Redesigning an antibody Fv against the SARM1 SAM domain

The starting design was an antibody Fv with no well-defined position on its target, the SAM domain of the human NAD(+) hydrolase SARM1. All structures and binding effects described here were computed, and none has been tested experimentally.

Target: WKEAEVQTWLQQIGFSKYCESFREQQVDGDLLLRLTEEELQTDLGMKSGITRKRFFRELTELKTF

Starting design: VH: QVQLVQSGAEVKKPGASVKVSCKAFGYTFTSYNLHWVRQAPGQGLEWVGWINPKLGETNYAQKFQGRVTMTRDTSISTAYMELSRLRSDDTAVYYCARLDLDLDDETGGDYWGQGTMVTVSS VL: DIQMTQSPSSVSASVGDRVTIACRASQSVSDYLNWYQQRPGKAPQLLIYAASNLQSGVPSRFSGSGSGTDFTLTINSLQPEDFATYYCQQHKFNIVTFGGGTKLEIK

The predicted pose of the binder on its target:
């Protein structure tokens, strides 16, 4: 995936709030699959632990398809 | 502190339009979606839609598609909801709200305006 | 759009009672389910977020449970200040739907 596909996916799963930070960090499909909880919190601004759990759940579903 | 202050009550005739304002205080206006929720007298809450103040993008409930327009003026931290072709069942209190839908620890909760009564009567 | 069905529409109970309110979604909303309390003449206030988490300042007699399509709000040891209308609210996929509300009347 390119950065644009990651941006579209964030919107589809309801994470539009994070689109700017993901764009600023140039998150493409390869980086997306490697993101850690710490990077989500500190680098991408996902301060809520529940939000990070939801993110990884959506990412797991994406990897399955 | 976070505060949302709405424009005053409106009385309209069927077929007219109404535009309600919501001025934001105490936070970065462009960082959070602003929702509009209405409540008819004695009835439940009904979501109208949201606006993203930074980009101006909107999402409306299907019931209001084609009759509602949400806008904002970022220079005065103010959002607007305009409802057209009013009918008597549009009589309601209209709230603007910043909803904590993403569980952002920085925000700590929901913030609701005081509500704007819109009365539609012939 | 996702529909939310809330039951019962009203309930009368006494101080000290346990009250349970149900909310059902027309399709899975996962844990994207909030509960609100609205007192007469006031704006709604968030009670429960992510189906089961108490908002700051909410008394521990409130609890939420459920995931997917079926959710429950429970009020243990009902207090006079709990006289209000309660709404469930889903927000999956950036759309919001409220349930029809449950009016709690205290005898």
């Amino acid at each position: 995936w390119k950065e644009a596909e990651v941006q579209t996916w964030l919107q589809q799963i309801g994470f539009s709030k994070y689109c700017e930070s993901f764009r600023e960090q140039q998150v493409d499909g390869d980086l997306l699959l490697r993101l850690t909880e710490e990077e989500l919190q500190t680098d991408l601004g996902m301060k809520s632990g529940i939000t990070r759990k939801r993110f990884f759940r959506e990412l797991t579903e994406l990897k399955t398809f | 502190q976070v505060q949302l202050v709405q424009s005053g009550a409106e009385v309209k005739k069927p077929g007219a339009s109404v535009k309600v304002s919501c001025k934001a205080f105490g936070y970065t206006f462009t960082s959070y979606n602003l929702h509009w929720v209405r409540q008819a007298p004695g009835q439940g809450l009904e979501w109208v839609g949201w606006i993203n103040p930074k980009l101006g993008e909107t999402n409306y409930a299907q019931k209001f598609q084609g009759r509602v327009t949400m806008t904002r003026d970022t220079s005065i931290s103010t959002a607007y909801m305009e409802l057209s072709r009013l009918r008597s069942d549009d009589t309601a209190v209209y709230y603007c709200a910043r909803l904590d839908l993403d569980l952002d620890d920085e925000t700590g909760g929901d913030y609701w305006g005081q509500g704007t009564m819109v009365t539609v009567s012939s | 759009d996702i529909q939310m069905t809330q039951s019962p529409s009203s309930v009368s109970a006494s101080v000290g009672d346990r009250v349970t309110i149900a909310c059902r979604a027309s399709q899975s909303v996962s844990d994207y389910l909030n509960w609100y309390q609205q007192r007469p003449g006031k704006a709604p206030q968030l009670l429960i977020y992510a189906a089961s988490n108490l908002q700051s300042g909410v008394p521990s007699r409130f609890s939420g449970s459920g995931s997917g399509t079926d959710f429950t709000l429970t009020i243990n040891s009902l207090q006079p200040e709990d006289f209000a209308t309660y709404y469930c609210q889903q927000h999956k996929f950036n759309i919001v739907t409220f349930g029809g509300g449950t009016k709690l009347e205290i005898k």

Residues are numbered sequentially along each chain rather than by an antibody scheme, and VH and VL mark the binder's heavy and light chains. Each design was built on the best one so far, called the parent sequence.

The first design made the change VL F93Y, adding a hydroxyl to a CDR-L3 ring whose contacts were unknown. With tyrosine installed, the binder was predicted to be just as poor as the parent sequence. Its placement stayed uncertain.

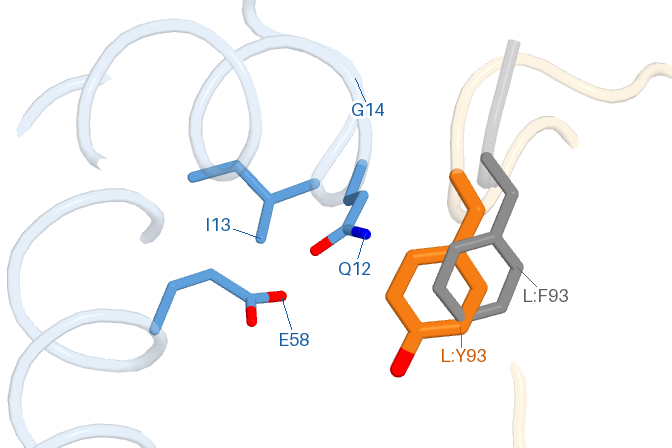
VL F93Y, with the old side chain in gray, the new one in orange, and target Q12, I13, G14 and E58 in blue. Only one of the repeated predictions is pictured each time, with dashes for its possible hydrogen bonds; only those that persist from model to model count as bonds in the text.

Next door, VL N94H exchanged an amide for an imidazole. Modeled target engagement remained comparably weak, with no dependable contacts to interpret.

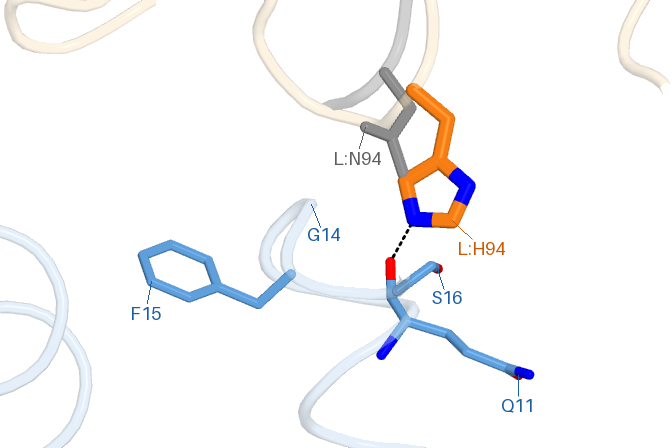
VL N94H with target Q11, G14, F15 and S16.

The third design combined VH D104E in CDR-H3 with VL S30W/Y32V/N94S, lengthening an acid, relocating aromatic bulk within CDR-L1 and shrinking a CDR-L3 side chain. The computed verdict was neutral, and the Fv still had no clear site.

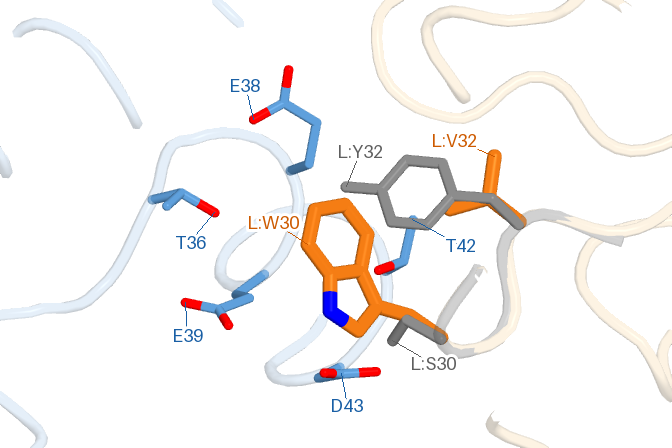
VL S30W/Y32V, with the old binder laid onto the new pose, and target T36, E38, E39, T42 and D43.

VL N94D replaced the CDR-L3 amide with a similarly shaped acid. With this charge in place, the binder was expected to be equally poor, and its pose remained unresolved.

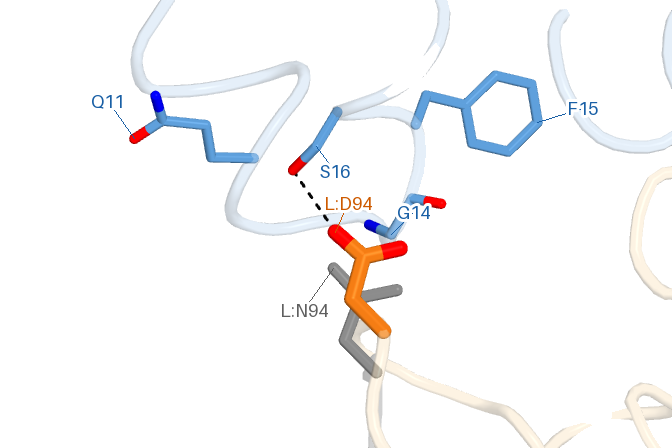
VL N94D with target Q11, G14, F15 and S16.

VL N53D made the same swap in CDR-L2. Predicted engagement was comparable to that of the parent sequence, again without a reliable pose.

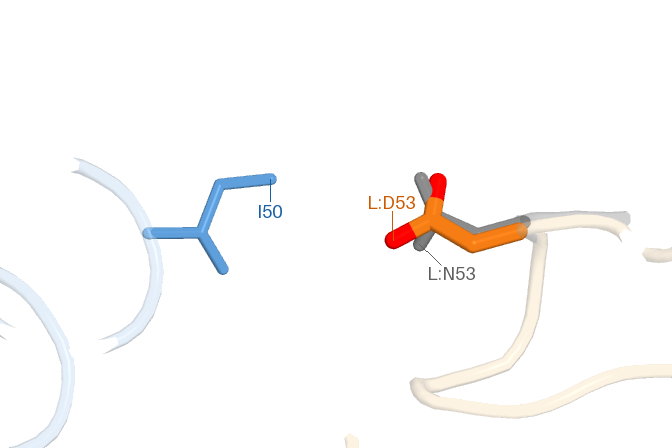
VL N53D and target I50, with the old binder laid onto the new pose.

VL F93Y/N94D paired two of the earlier changes. The modeled verdict was neutral: together they located the Fv no better than either had alone.

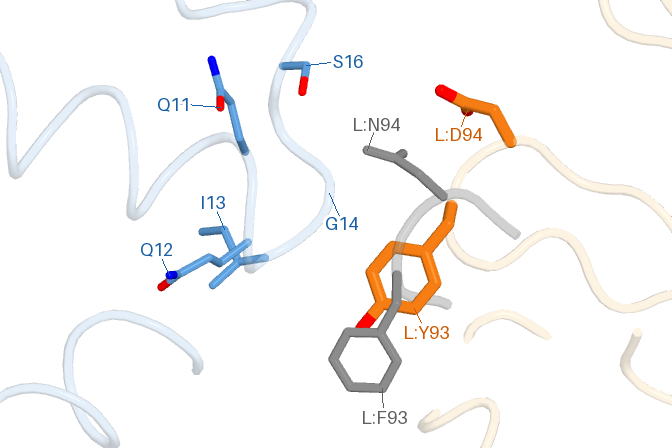
VL F93Y/N94D with target Q11, Q12, I13, G14 and S16.

VH L103M made a greasy CDR-H3 side chain more flexible, while VL D31S removed an acid from CDR-L1. With both installed, the binder was predicted to be equivalent, and it remained unplaced.

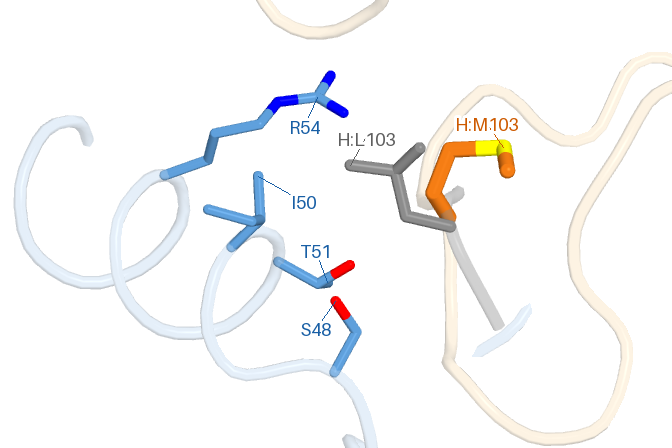
VH L103M with target S48, I50, T51 and R54.

VH L103Y tried a ring at that position, alongside VL H91E/K92R in CDR-L3. Computed engagement was as poor as before, with no trustworthy interface. The starting design was therefore still the parent sequence.

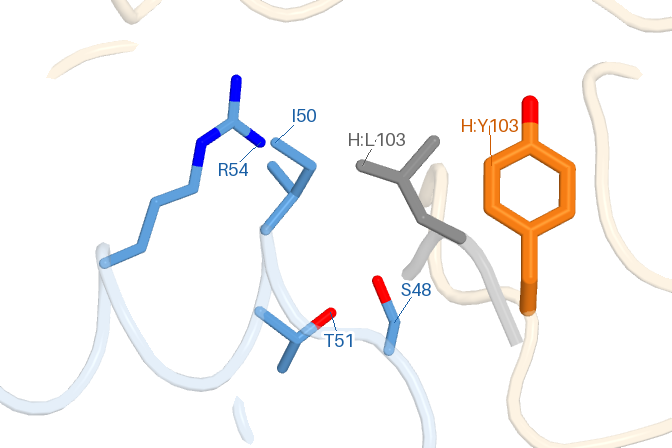
VH L103Y with target S48, I50, T51 and R54.

VH Y32D/L103Q put an acid in CDR-H1 and an amide in CDR-H3, replacing residues with no assignable partners. The predicted verdict was a gain, and both changes were carried forward. The Fv now had a defined pose, in which VH D32 grazed target K17 and VH Q103 brushed target S48. An acid near lysine and an amide near serine are plausible matches, but such light contacts hardly explained the improvement.

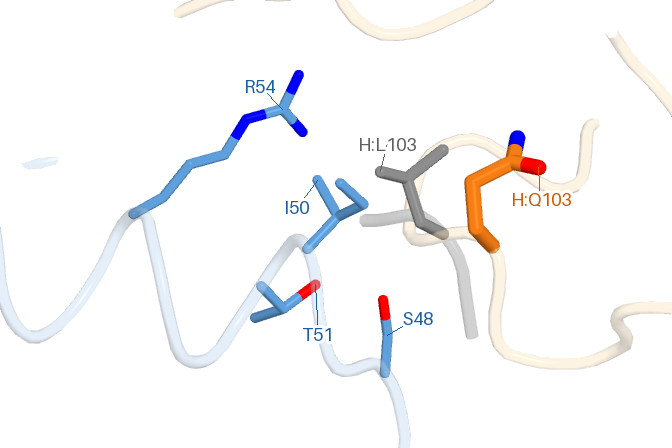
VH L103Q with target S48, I50, T51 and R54.

VH Q103L restored leucine in place of the glutamine beside target S48. With this reversal, the binder was predicted to be inferior, so the parent sequence stood. The defined pose disappeared as well. VH Y32D alone was evidently insufficient, and glutamine mattered in this background, perhaps by influencing how the loop sat.

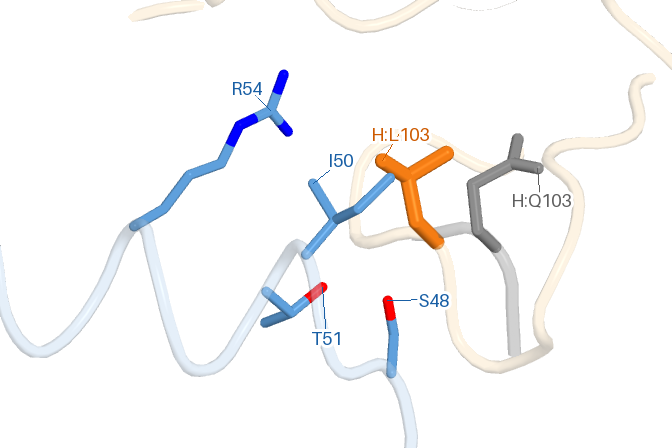
VH Q103L with target S48, I50, T51 and R54.

VL S30Y/K92R/N94D altered three contacting residues. VL S30 had hydrogen-bonded to target R57, VL K92 had formed a salt bridge with target E58, and VL N94 had rested against target G14 and hydrogen-bonded to its backbone. Modeled engagement was about the same, and the changes were not kept. The pose became uncertain, however, so contacts could not explain the tie.

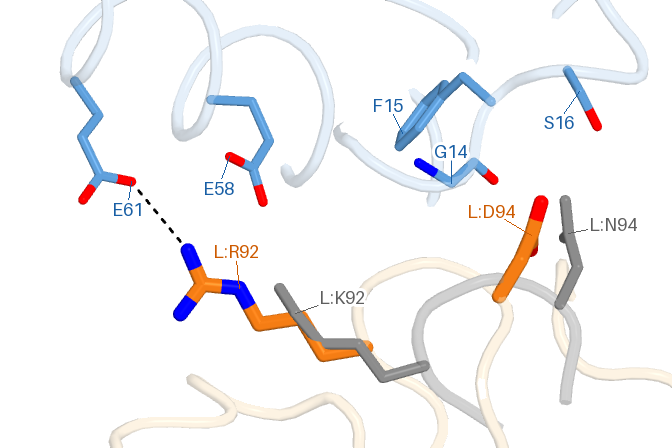
VL K92R/N94D with target G14, F15, S16, E58 and E61.

VH D102H came with VL S30D. VH D102 had made a salt bridge with target K17 and used its backbone to hydrogen-bond to target S48 and T51, while VL S30 had its bond to target R57. The computed verdict was neutral, leaving the parent sequence unchanged.

The new histidine nestled against target F15, K17, Y18 and T51, hydrogen-bonded to the backbone of target G14, and retained the backbone bond to target T51. VH D32 and D104 gained packing against target K17, as did VH K54 against target E20. VL D30 formed a salt bridge with target R57 but lay near the like charge of target E58, and VL D31 lost its own bridge to that arginine. The lost salt bridges and nearby repulsion may have offset the extra packing.

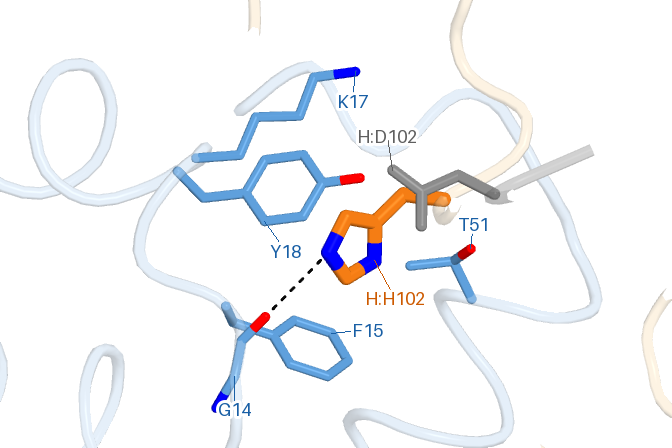
VH D102H with target G14, F15, K17, Y18 and T51.

The next design used that pair within a larger set, VH D102H/Q103L and VL S30D/F93Y. In the parent sequence, VH Q103 only skimmed target S48, and VL F93 lay against target I13. With all four installed, the binder was predicted to be superior, and it became the parent sequence.

VH H102 and VL D30 made much the same contacts as in the previous design, and VL Y93 stayed on target I13. VH L103 now pressed against target S48 and I50, while VH D104 gained packing against target K17 and Y18 and a hydrogen bond to the backbone of target K47. Leucine had been unfavorable earlier, so histidine may have seated the loop where a greasy neighbor could reach target I50. Still, VH Q103L and VL F93Y were added together, and neither could take sole credit.

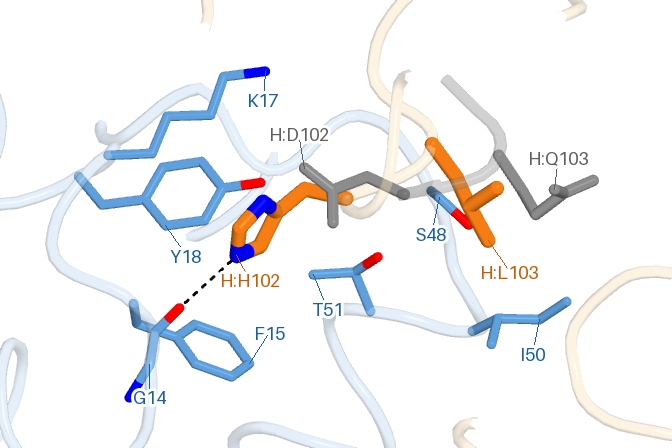
VH D102H/Q103L with target G14, F15, K17, Y18, S48, I50 and T51.

VL N94G removed a side chain that had leaned on target G14. Predicted engagement improved slightly, and the change was kept. Glycine made only glancing contact there, but VH D32 gained packing against target K17 and VH H102 against target F15. A smaller, more flexible residue may have let the Fv settle a little closer elsewhere.

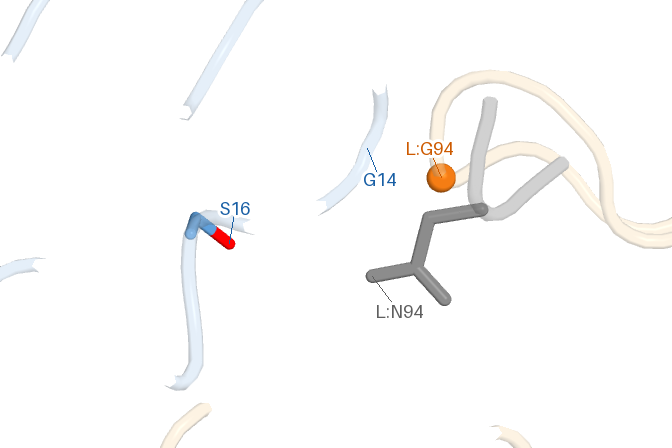
VL N94G with target G14 and S16.

VH N33F in CDR-H1 was combined with VL N53Y/K92R. VH N33 had no consistent target partner, VL N53 scarcely reached target I50, and VL K92 by now only grazed target E58. The modeled verdict was a large gain, and all three changes were retained.

VH F33 lay against target S16 and K17, VL Y53 covered target I50, and VL R92 formed salt bridges with target E58 and E61. VL D31 also gained packing against target R54, and VL Y32 met target F15 and hydrogen-bonded to target E58, although VH D32 lost its packing against target K17. The rings probably filled space that the asparagines had left open, while arginine's broad charged group could span two acids. No change was isolated, and VL K92R had already appeared in two designs with no predicted benefit.

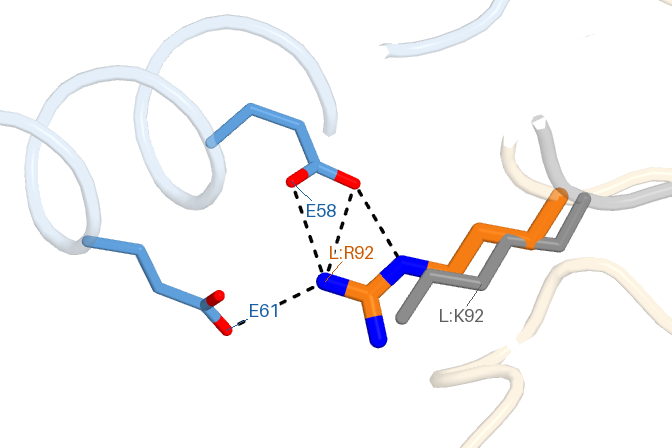
VL K92R with target E58 and E61.

This design was the best overall, with a confidently modeled interface and far better predicted binding than the start. It carried VH Y32D/N33F/D102H and VL S30D/N53Y/K92R/F93Y/N94G, with VH position 103 back at its original leucine.

Final design: VH: QVQLVQSGAEVKKPGASVKVSCKAFGYTFTSDFLHWVRQAPGQGLEWVGWINPKLGETNYAQKFQGRVTMTRDTSISTAYMELSRLRSDDTAVYYCARLDLHLDDETGGDYWGQGTMVTVSS VL: DIQMTQSPSSVSASVGDRVTIACRASQSVDDYLNWYQQRPGKAPQLLIYAASYLQSGVPSRFSGSGSGTDFTLTINSLQPEDFATYYCQQHRYGIVTFGGGTKLEIK

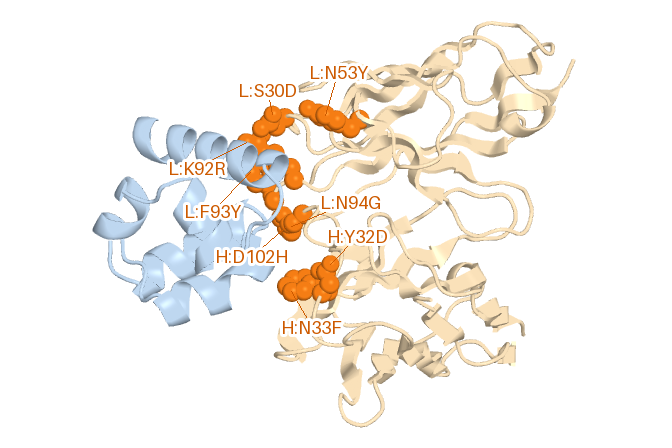
The whole final complex, with the target in pale blue, the binder in pale orange, and side chains that differ from the start as orange spheres.

The predictions favored a binder that covered the target's exposed nonpolar surface, largely with rings. Histidine at VH 102 combined packing around target F15, K17, Y18 and T51 with hydrogen bonding. VH F33 and W50 met target S16, VL Y32 met target F15, and VL Y93 met target I13. Target I50 was surrounded by VH L103 and VL Y49, A50 and Y53.

They also favored complementary charges around that packing: acids at VH 32 and 104 for target K17, acids at VL 30 and 31 for the target's R54 and R57 patch, lysine at VH 54 for target E20, and arginine at VL 92 for target E58 and E61. Glycine was mildly preferred at VL 94.

What to avoid depended on context. Leucine, methionine or tyrosine at VH 103 never gave a clear pose while VH 102 was aspartate. Neither did designs with a bulky ring at VL 30, though that change was never made alone, and an acid there risked repulsion from target E58. Above all, the predictions favored choosing side chains together, since the same leucine was a liability in one loop and part of the interface in another.